# Editing a minibinder against a Lachnospiraceae DUF3343 protein

The target is a DUF3343 domain-containing protein from Lachnospiraceae, possibly just one domain of it.

Target sequence: MHQMDYYYILAFENTRDAMTALSLSREQIRALIMPIPSDISSGCGLALRFPDSTEEQILSFCQKLDFPCTLYKMVTAKVNGRRAVTKLFQQQHS

Starting minibinder, 84 residues: MKEKDLWEDLKLFEEEDDDDGDYLIFVFKKKDEYITLFFRVKSEEEAEKKIEKFKKIAKKYNLDLMVLFYKGNTIESYEIPSKN

Modelled complex:
């Protein structure tokens, strides 16, 4: 099983939270701000992708945030034009 | 021009989207408020036109601007501070 079979995508309720998370990431974890994939429903059109980190490292970063966000694990392969998505972490309080 | 009128004008562009092309994203910031404009562009010429347009708007209204341009797997990003 290849470790590159998944994308890790963090979704937010608004642009402020996405940009705050991006800013916090710069000294901790490599994060790329990107358009939210169509396979994910969210409150804002921006998400973070974590291309070079382990699931544990990504979860540790997410736990430092104090606003609503949801971390998804997305299969890289498409089946019938869609990627399978699993929620790994969800924070509802701000 | 009133600050509220500017924000309302920028929000009209948030919904302008093309289903095809590379992603071009503008994030405007003033104080603690953000407006994100999301476009897909089919050429660098189209991207450059939009970048120049929104750079002029950001400068005119003293807005910080972050430009994110996704070309496949590469990301070109830069910030244009309002004081420059």
């Amino acid at each position: 099983m290849h470790q590159m079979d998944y994308y890790y995508i963090l979704a937010f309720e608004n642009t402020r939270d996405a940009m705050t998370a991006l800013s916090l990431s710069r000294e901790q974890i490599r994060a790329l701000i990107m358009p939210i994939p169509s396979d994910i429903s969210s409150g804002c059109g921006l998400a973070l992708r974590f291309p070079d980190s382990t699931e544990e490292q990504i979860l540790s970063f997410c736990q430092k945030l104090d606003f609503p966000c949801t971390l998804y694990k997305m299969v890289t392969a498409k089946v019938n034009g869609r990627r399978a998505v699993t929620k790994l972490f969800q924070q509802q309080h701000s | 021009m009133k600050e509220k009128d500017l924000w309302e004008d920028l929000k009209l562009f948030e919904e302008e989207d093309d289903d095809d092309g590379d992603y071009l994203i503008f994030v405007f910031k003033k104080k603690d408020e953000y407006i994100t404009l999301f476009f897909r562009v089919k050429s660098e010429e189209e991207a450059e036109k939009k970048i120049e347009k929104f750079k002029k708007i950001a400068k005119k209204y003293n807005l910080d601007l972050m430009v994110l341009f996704y070309k496949g797997n590469t990301i070109e990003s830069y910030e244009i501070p309002s004081k420059n």

Every structure and outcome here comes from prediction, and no affinity has been measured.

## Y23->W

Per the model, Y23->W probably boosts affinity for the target. The starting design has no convincing placement, whereas the mutant rests W23, in its first strand, against target P35. Proline packs well on aromatic faces, and the broader indole may offer it a better seat. This mutant becomes the parent, the design that receives the next edits.

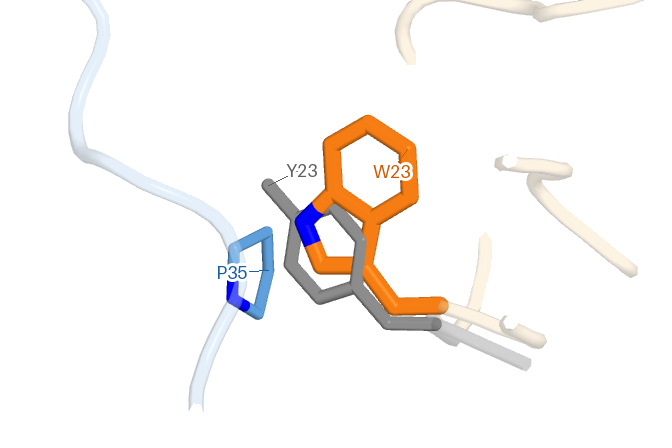
Y23->W beside target P35, with the old side chain in gray, the new one in orange and target residues in blue. Dashes in these pictures mark polar contacts in a single prediction; the description keeps to bonds found in a majority of the models.

## E14->P, D17->V and I75->Y

These substitutions greatly enhance predicted affinity, and the binder shifts on the target. Loop position 14 makes no lasting contact before or after. Position 17, previously unengaged, now packs its valine on target P35 and I36. In the fourth strand, I75 grazes target I33, while Y75 finds no regular partner.

Binder D19 also comes to lie on target M34 and P37, close to the like-charged D39. Trading a carboxylate for valine beside nonpolar residues makes chemical sense, but no single edit can take the credit. All three carry forward.

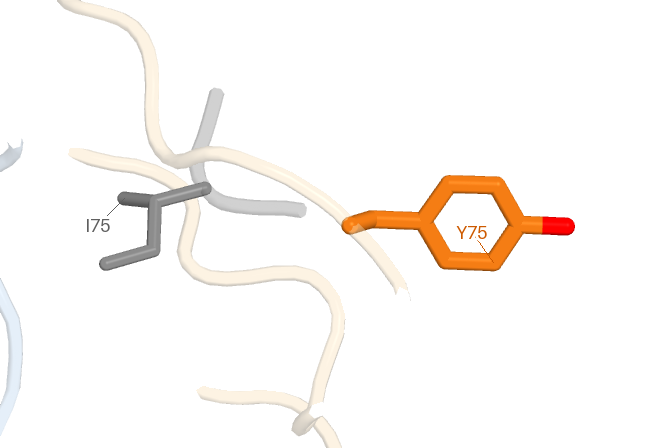
I75->Y, with the old binder laid onto the new pose and no target residue near enough to draw.

## F38->I

F38->I probably makes a far worse binder. In the parent, this second-strand phenylalanine packs on target P35, G45 and L46; with isoleucine, the model cannot place the binder reliably. Glycine leaves room for a flat ring to approach the backbone, and a shorter, branched side chain likely fills that space poorly. F38 stays.

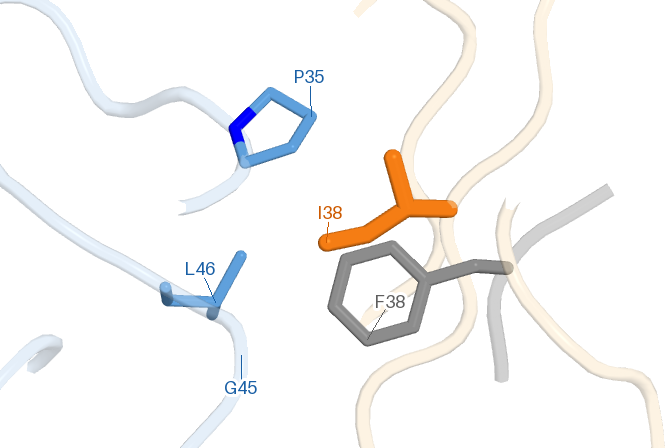
F38->I with target P35, G45 and L46.

## V27->M, Y34->E and E76->S

Predicted binding worsens sharply with these three strand edits, and no dependable pose remains. In the parent, V27 packs on target M19, Y34 lies across target T15, R16 and M19, and E76 forms a salt bridge with target R30. Methionine may crowd the first site, glutamate removes the ring from the second, and serine cannot keep the ion pair. Any of these could be responsible, and none is kept.

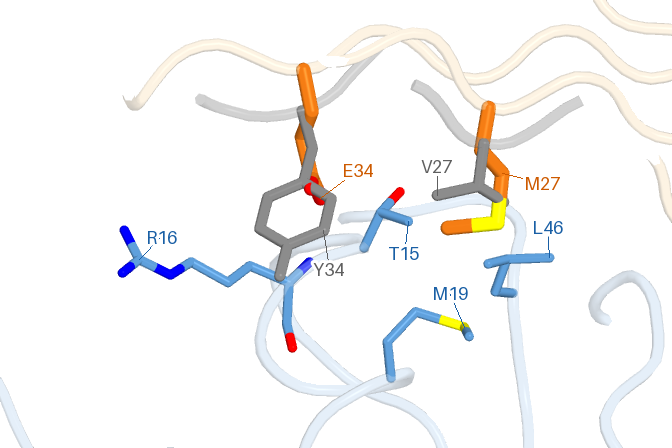
Y34->E and V27->M with target T15, R16, M19 and L46.

## N73->K, S77->Y and E79->W

As a variant of the parent, this mutant is predicted to bind about equally well. Loop residue N73 only brushes target Y7, while K73 packs on it and makes a backbone hydrogen bond to target R49. In the fourth strand, S77 hydrogen-bonds to the backbone of target I33; Y77 instead packs on target L22 and I33 and hydrogen-bonds to R26. W79 trades the glutamate's salt bridge with target R26 for packing on M19.

Binder Y75 also picks up target A31 and L32. The new contacts may simply offset the polar ones given up. The parent stands.

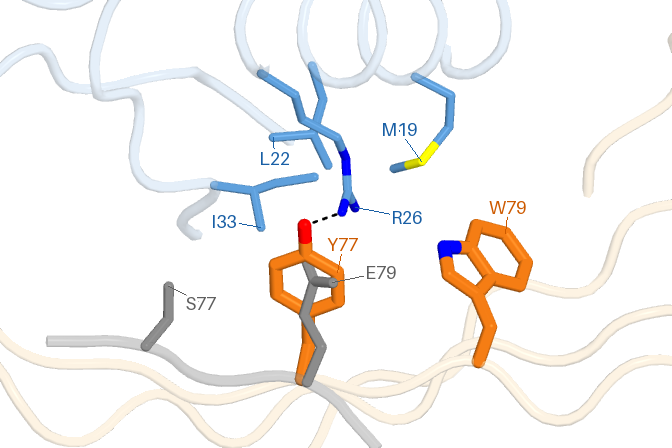
S77->Y and E79->W with target M19, L22, R26 and I33, the old binder laid onto the new pose.

## I25->T, Y70->E and N73->K

Built from the same parent, this mutant is predicted to be much the weaker binder, with no trustworthy pose. First-strand I25 normally packs on target P35 and L46, and third-strand Y70 on target M34 and P35. Both become more polar against a greasy surface. I suspect them more than K73, which the previous mutant tolerates, though nothing here separates the three. The edits are dropped.

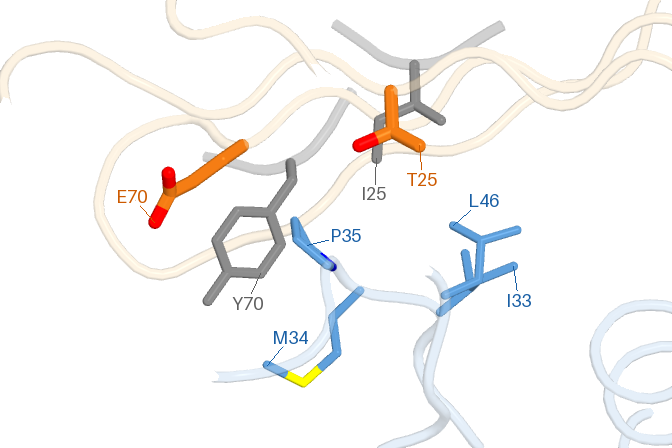
Y70->E and I25->T with target I33, M34, P35 and L46, the mutant laid onto the parent's pose.

## D19->W

Per the model, D19->W probably lowers affinity a great deal. The loop aspartate packs on target M34 and P37 and, despite nearby D39, forms a salt bridge with target R83. Tryptophan spreads over target Y7, M34, P37, M74 and R83, while binder D18 and D20 pair with target K78 and R83, respectively, and Y75 reaches target L32.

Against that, position 19 loses its own salt bridge, and binder V27 leaves target M19. The bulky ring may unsettle the wider fit, but the contacts do not readily explain so large a drop. D19 stays.

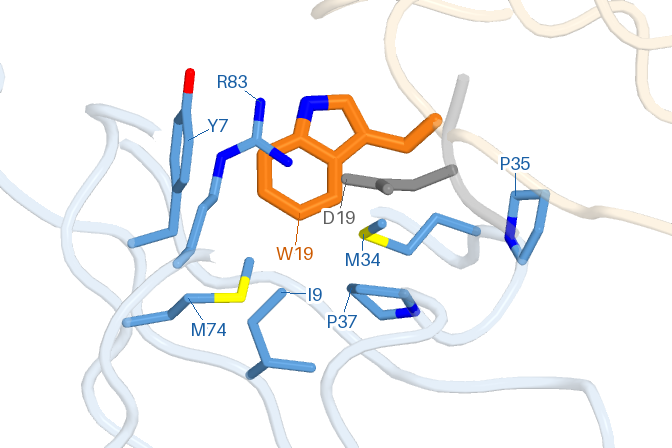
D19->W with target Y7, M34, P37, M74 and R83 among the surrounding residues.

## E76->Q

The E76->Q substitution strongly reduces predicted affinity, leaving the binder's position uncertain. Glutamine has nearly the shape of glutamate but no charge, so it cannot preserve the salt bridge with target R30. That points to the charge itself as important, and fits the earlier mutant containing S76. The parent keeps E76.

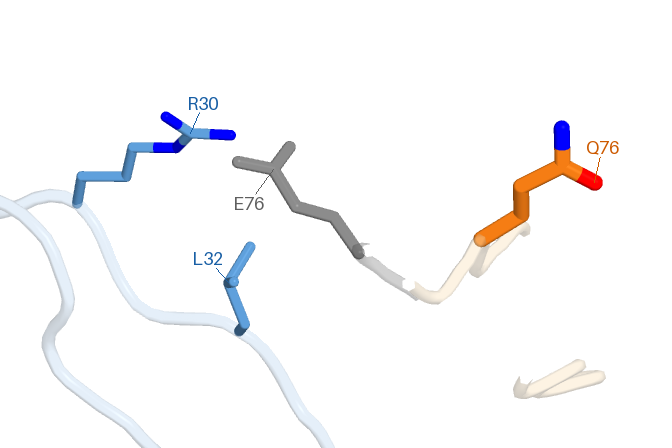
E76->Q with target R30 and L32, the mutant laid onto the parent's pose.

## D18->M, I25->S and Y34->M

Together, these edits probably give a far worse binder, which the model cannot dock with any assurance. Loop residue D18 only skims target P35, I36 and S38, so it has little direct contact to lose. Serine at 25 removes the bulk that meets target P35 and L46, and methionine at 34 replaces the ring covering target T15, R16 and M19. Those two look the likelier causes, although neither is tested alone. None carries forward.

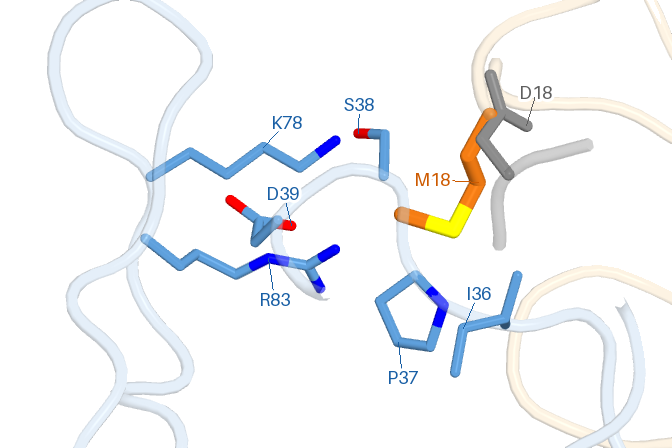
D18->M near target I36, P37, S38 and D39, the mutant laid onto the parent's pose.

## L68->F

Predicted binding improves with L68->F. From the third strand, leucine packs only on target I33. Phenylalanine keeps that contact and extends to M19 and L22 on the target's helix. The larger ring appears to fill a hydrophobic space between helix and strand without displacing a polar partner. This mutant is the new parent.

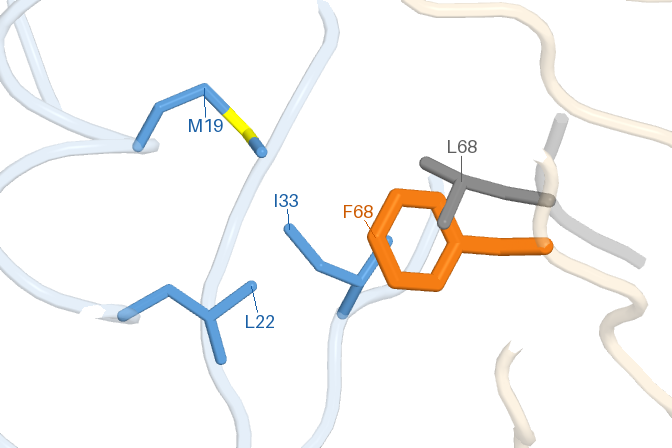
L68->F with target M19, L22 and I33.

## F38->I in the F68 background

As a variant of the new parent, F38->I is predicted to be a far weaker binder. This time there is a pose to inspect: isoleucine scarcely reaches target P35, G45 and L46, where phenylalanine packs. Binder I25 gains target M34 and binder D19 moves away from target D39, but neither makes up the loss. Both backgrounds suggest that this site needs the ring, and F38 remains.

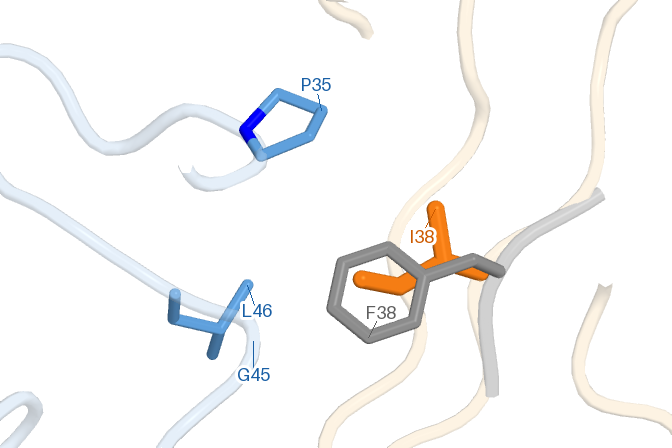
F38->I in the F68 background, with target P35, G45 and L46.

## D19->E, I51->M and M66->F

This mutant is predicted to be neither stronger nor weaker than its parent. E19 keeps the aspartate's contacts with target P37 and R83, remains near D39, and exchanges packing on M34 for a hydrogen bond to the backbone of S38. Position 51, in the binder's second helix, has no consistent target contact either way, and third-strand position 66 packs on target M19 with either side chain.

Binder D20 gains a salt bridge with target R83, while binder I25 loses target P35. The exchanges seem to balance, and the parent is retained.

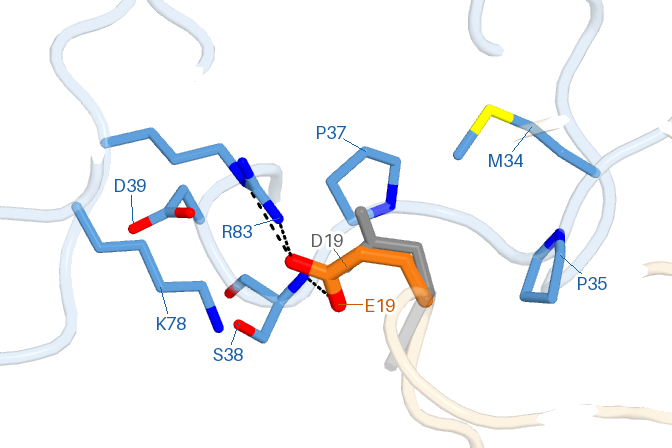
D19->E with target M34, P37, S38, D39 and R83 among its neighbours.

## D19->E

Per the model, D19->E alone probably lowers affinity substantially. The pose shifts, and E19 holds none of the aspartate's contacts. Binder T36 loses its hydrogen bond to target T15, and Y70 comes off target M34 and P35, although Y75 gains target L32 and the backbone of I33.

The charge is unchanged, so side-chain length may matter. Since the previous mutant accommodates glutamate, any such effect must depend on context. D19 stays.

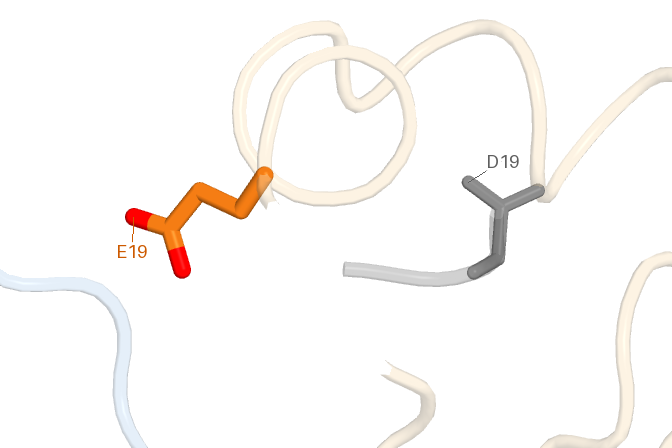
D19->E, with the old binder laid onto the new pose and no target residue within drawing range.

## Y70->T

The Y70->T substitution reduces predicted affinity. Threonine still packs on target P35 but no longer reaches M34. Binder E76 also loses its salt bridges with target R30 and R49, and binder D19 moves away from target D39. The tyrosine may therefore help seat the neighbouring strand as well as cover the target. It is kept.

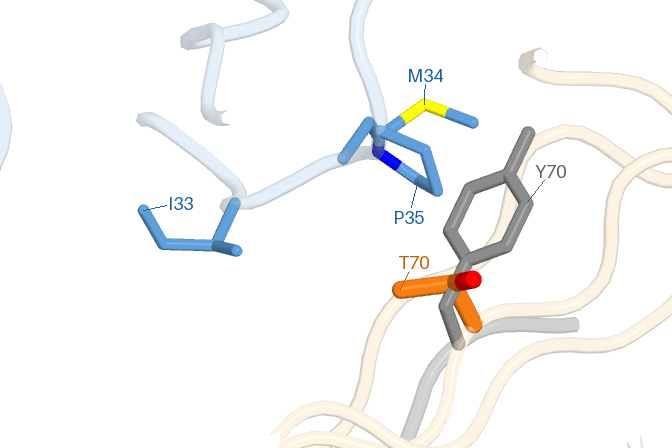
Y70->T with target I33, M34 and P35.

## E15->R, D19->E and M66->F

This combination is probably a neutral change for binding. Loop position 15 has no lasting target contact with either charge, and F66 packs on target M19 as methionine does. E19 retains the aspartate's contacts, adds packing on target R83, hydrogen-bonds to the backbone of S38 and forms a further salt bridge with K78. Binder D20 and Y75 also engage target R83.

Both mutants that tolerate E19 contain F66, which hints at compensation, but each has another edit and the contacts reveal no mechanism. The parent is unchanged.

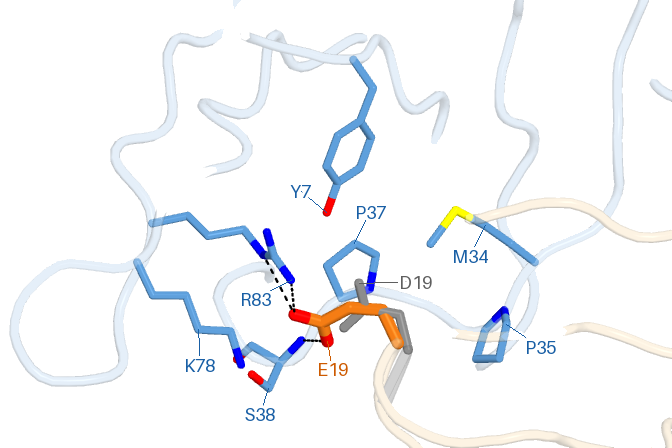
D19->E with target M34, P37, S38, K78 and R83 among the nearby residues.

## T36->W

Predicted binding worsens greatly with T36->W, and no credible pose is found. This second-strand threonine hydrogen-bonds to target T15 and packs on target L46. Tryptophan removes the hydroxyl and is probably too large for the space. The edit is discarded.

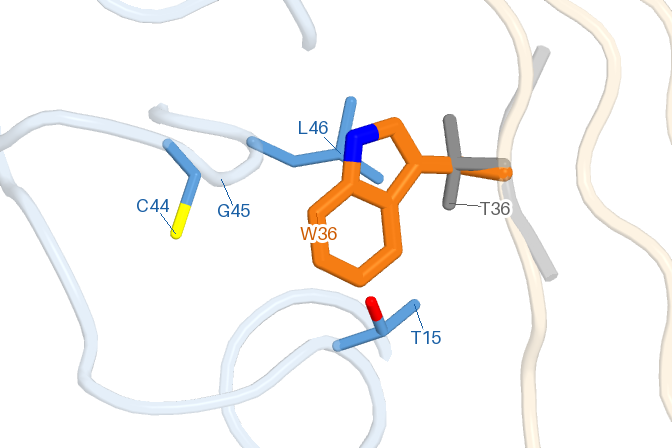
T36->W with target T15, C44, G45 and L46.

## What this target wants from a binder

The best design carries E14->P, D17->V, Y23->W, L68->F and I75->Y. It has a confidently modelled interface and is predicted to bind far better than the start.

Final sequence: MKEKDLWEDLKLFPEEVDDDGDWLIFVFKKKDEYITLFFRVKSEEEAEKKIEKFKKIAKKYNLDLMVFFYKGNTYESYEIPSKN

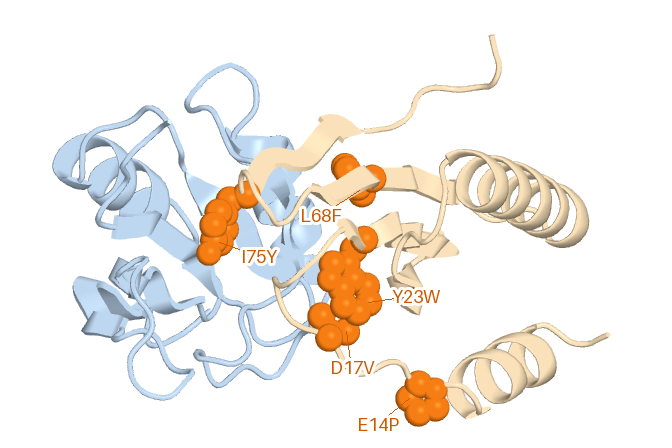
The final complex, with the target in pale blue, the binder in pale orange and side chains that differ from the start as orange spheres.

The predictions favor a binder sheet that covers the target's nonpolar surface around P35 and M19. Binder V17, W23, I25, F38 and Y70 gather around target P35, while V27, Y34, M66 and F68 meet target M19. Single edits support large aromatics at 23, 38, 68 and 70; the case for hydrophobic I25 and aromatic Y34 rests on combined edits.

Among the binder's polar residues, the predictions favor a negative charge at 76 for target R30 and R49, a small threonine at 36 for target T15, and aspartate as the safest choice at 19 for target R83. In the final model, binder Y75 also engages target Y7, R49 and R83, and S77 bonds to the backbone of target I33.

The changes to avoid are shrinking the rings at 38 and 70, neutralizing 76, and putting tryptophan at 19 or 36. Added bulk seems to pay only where there is room for it, and more contacts alone do not ensure better predicted binding.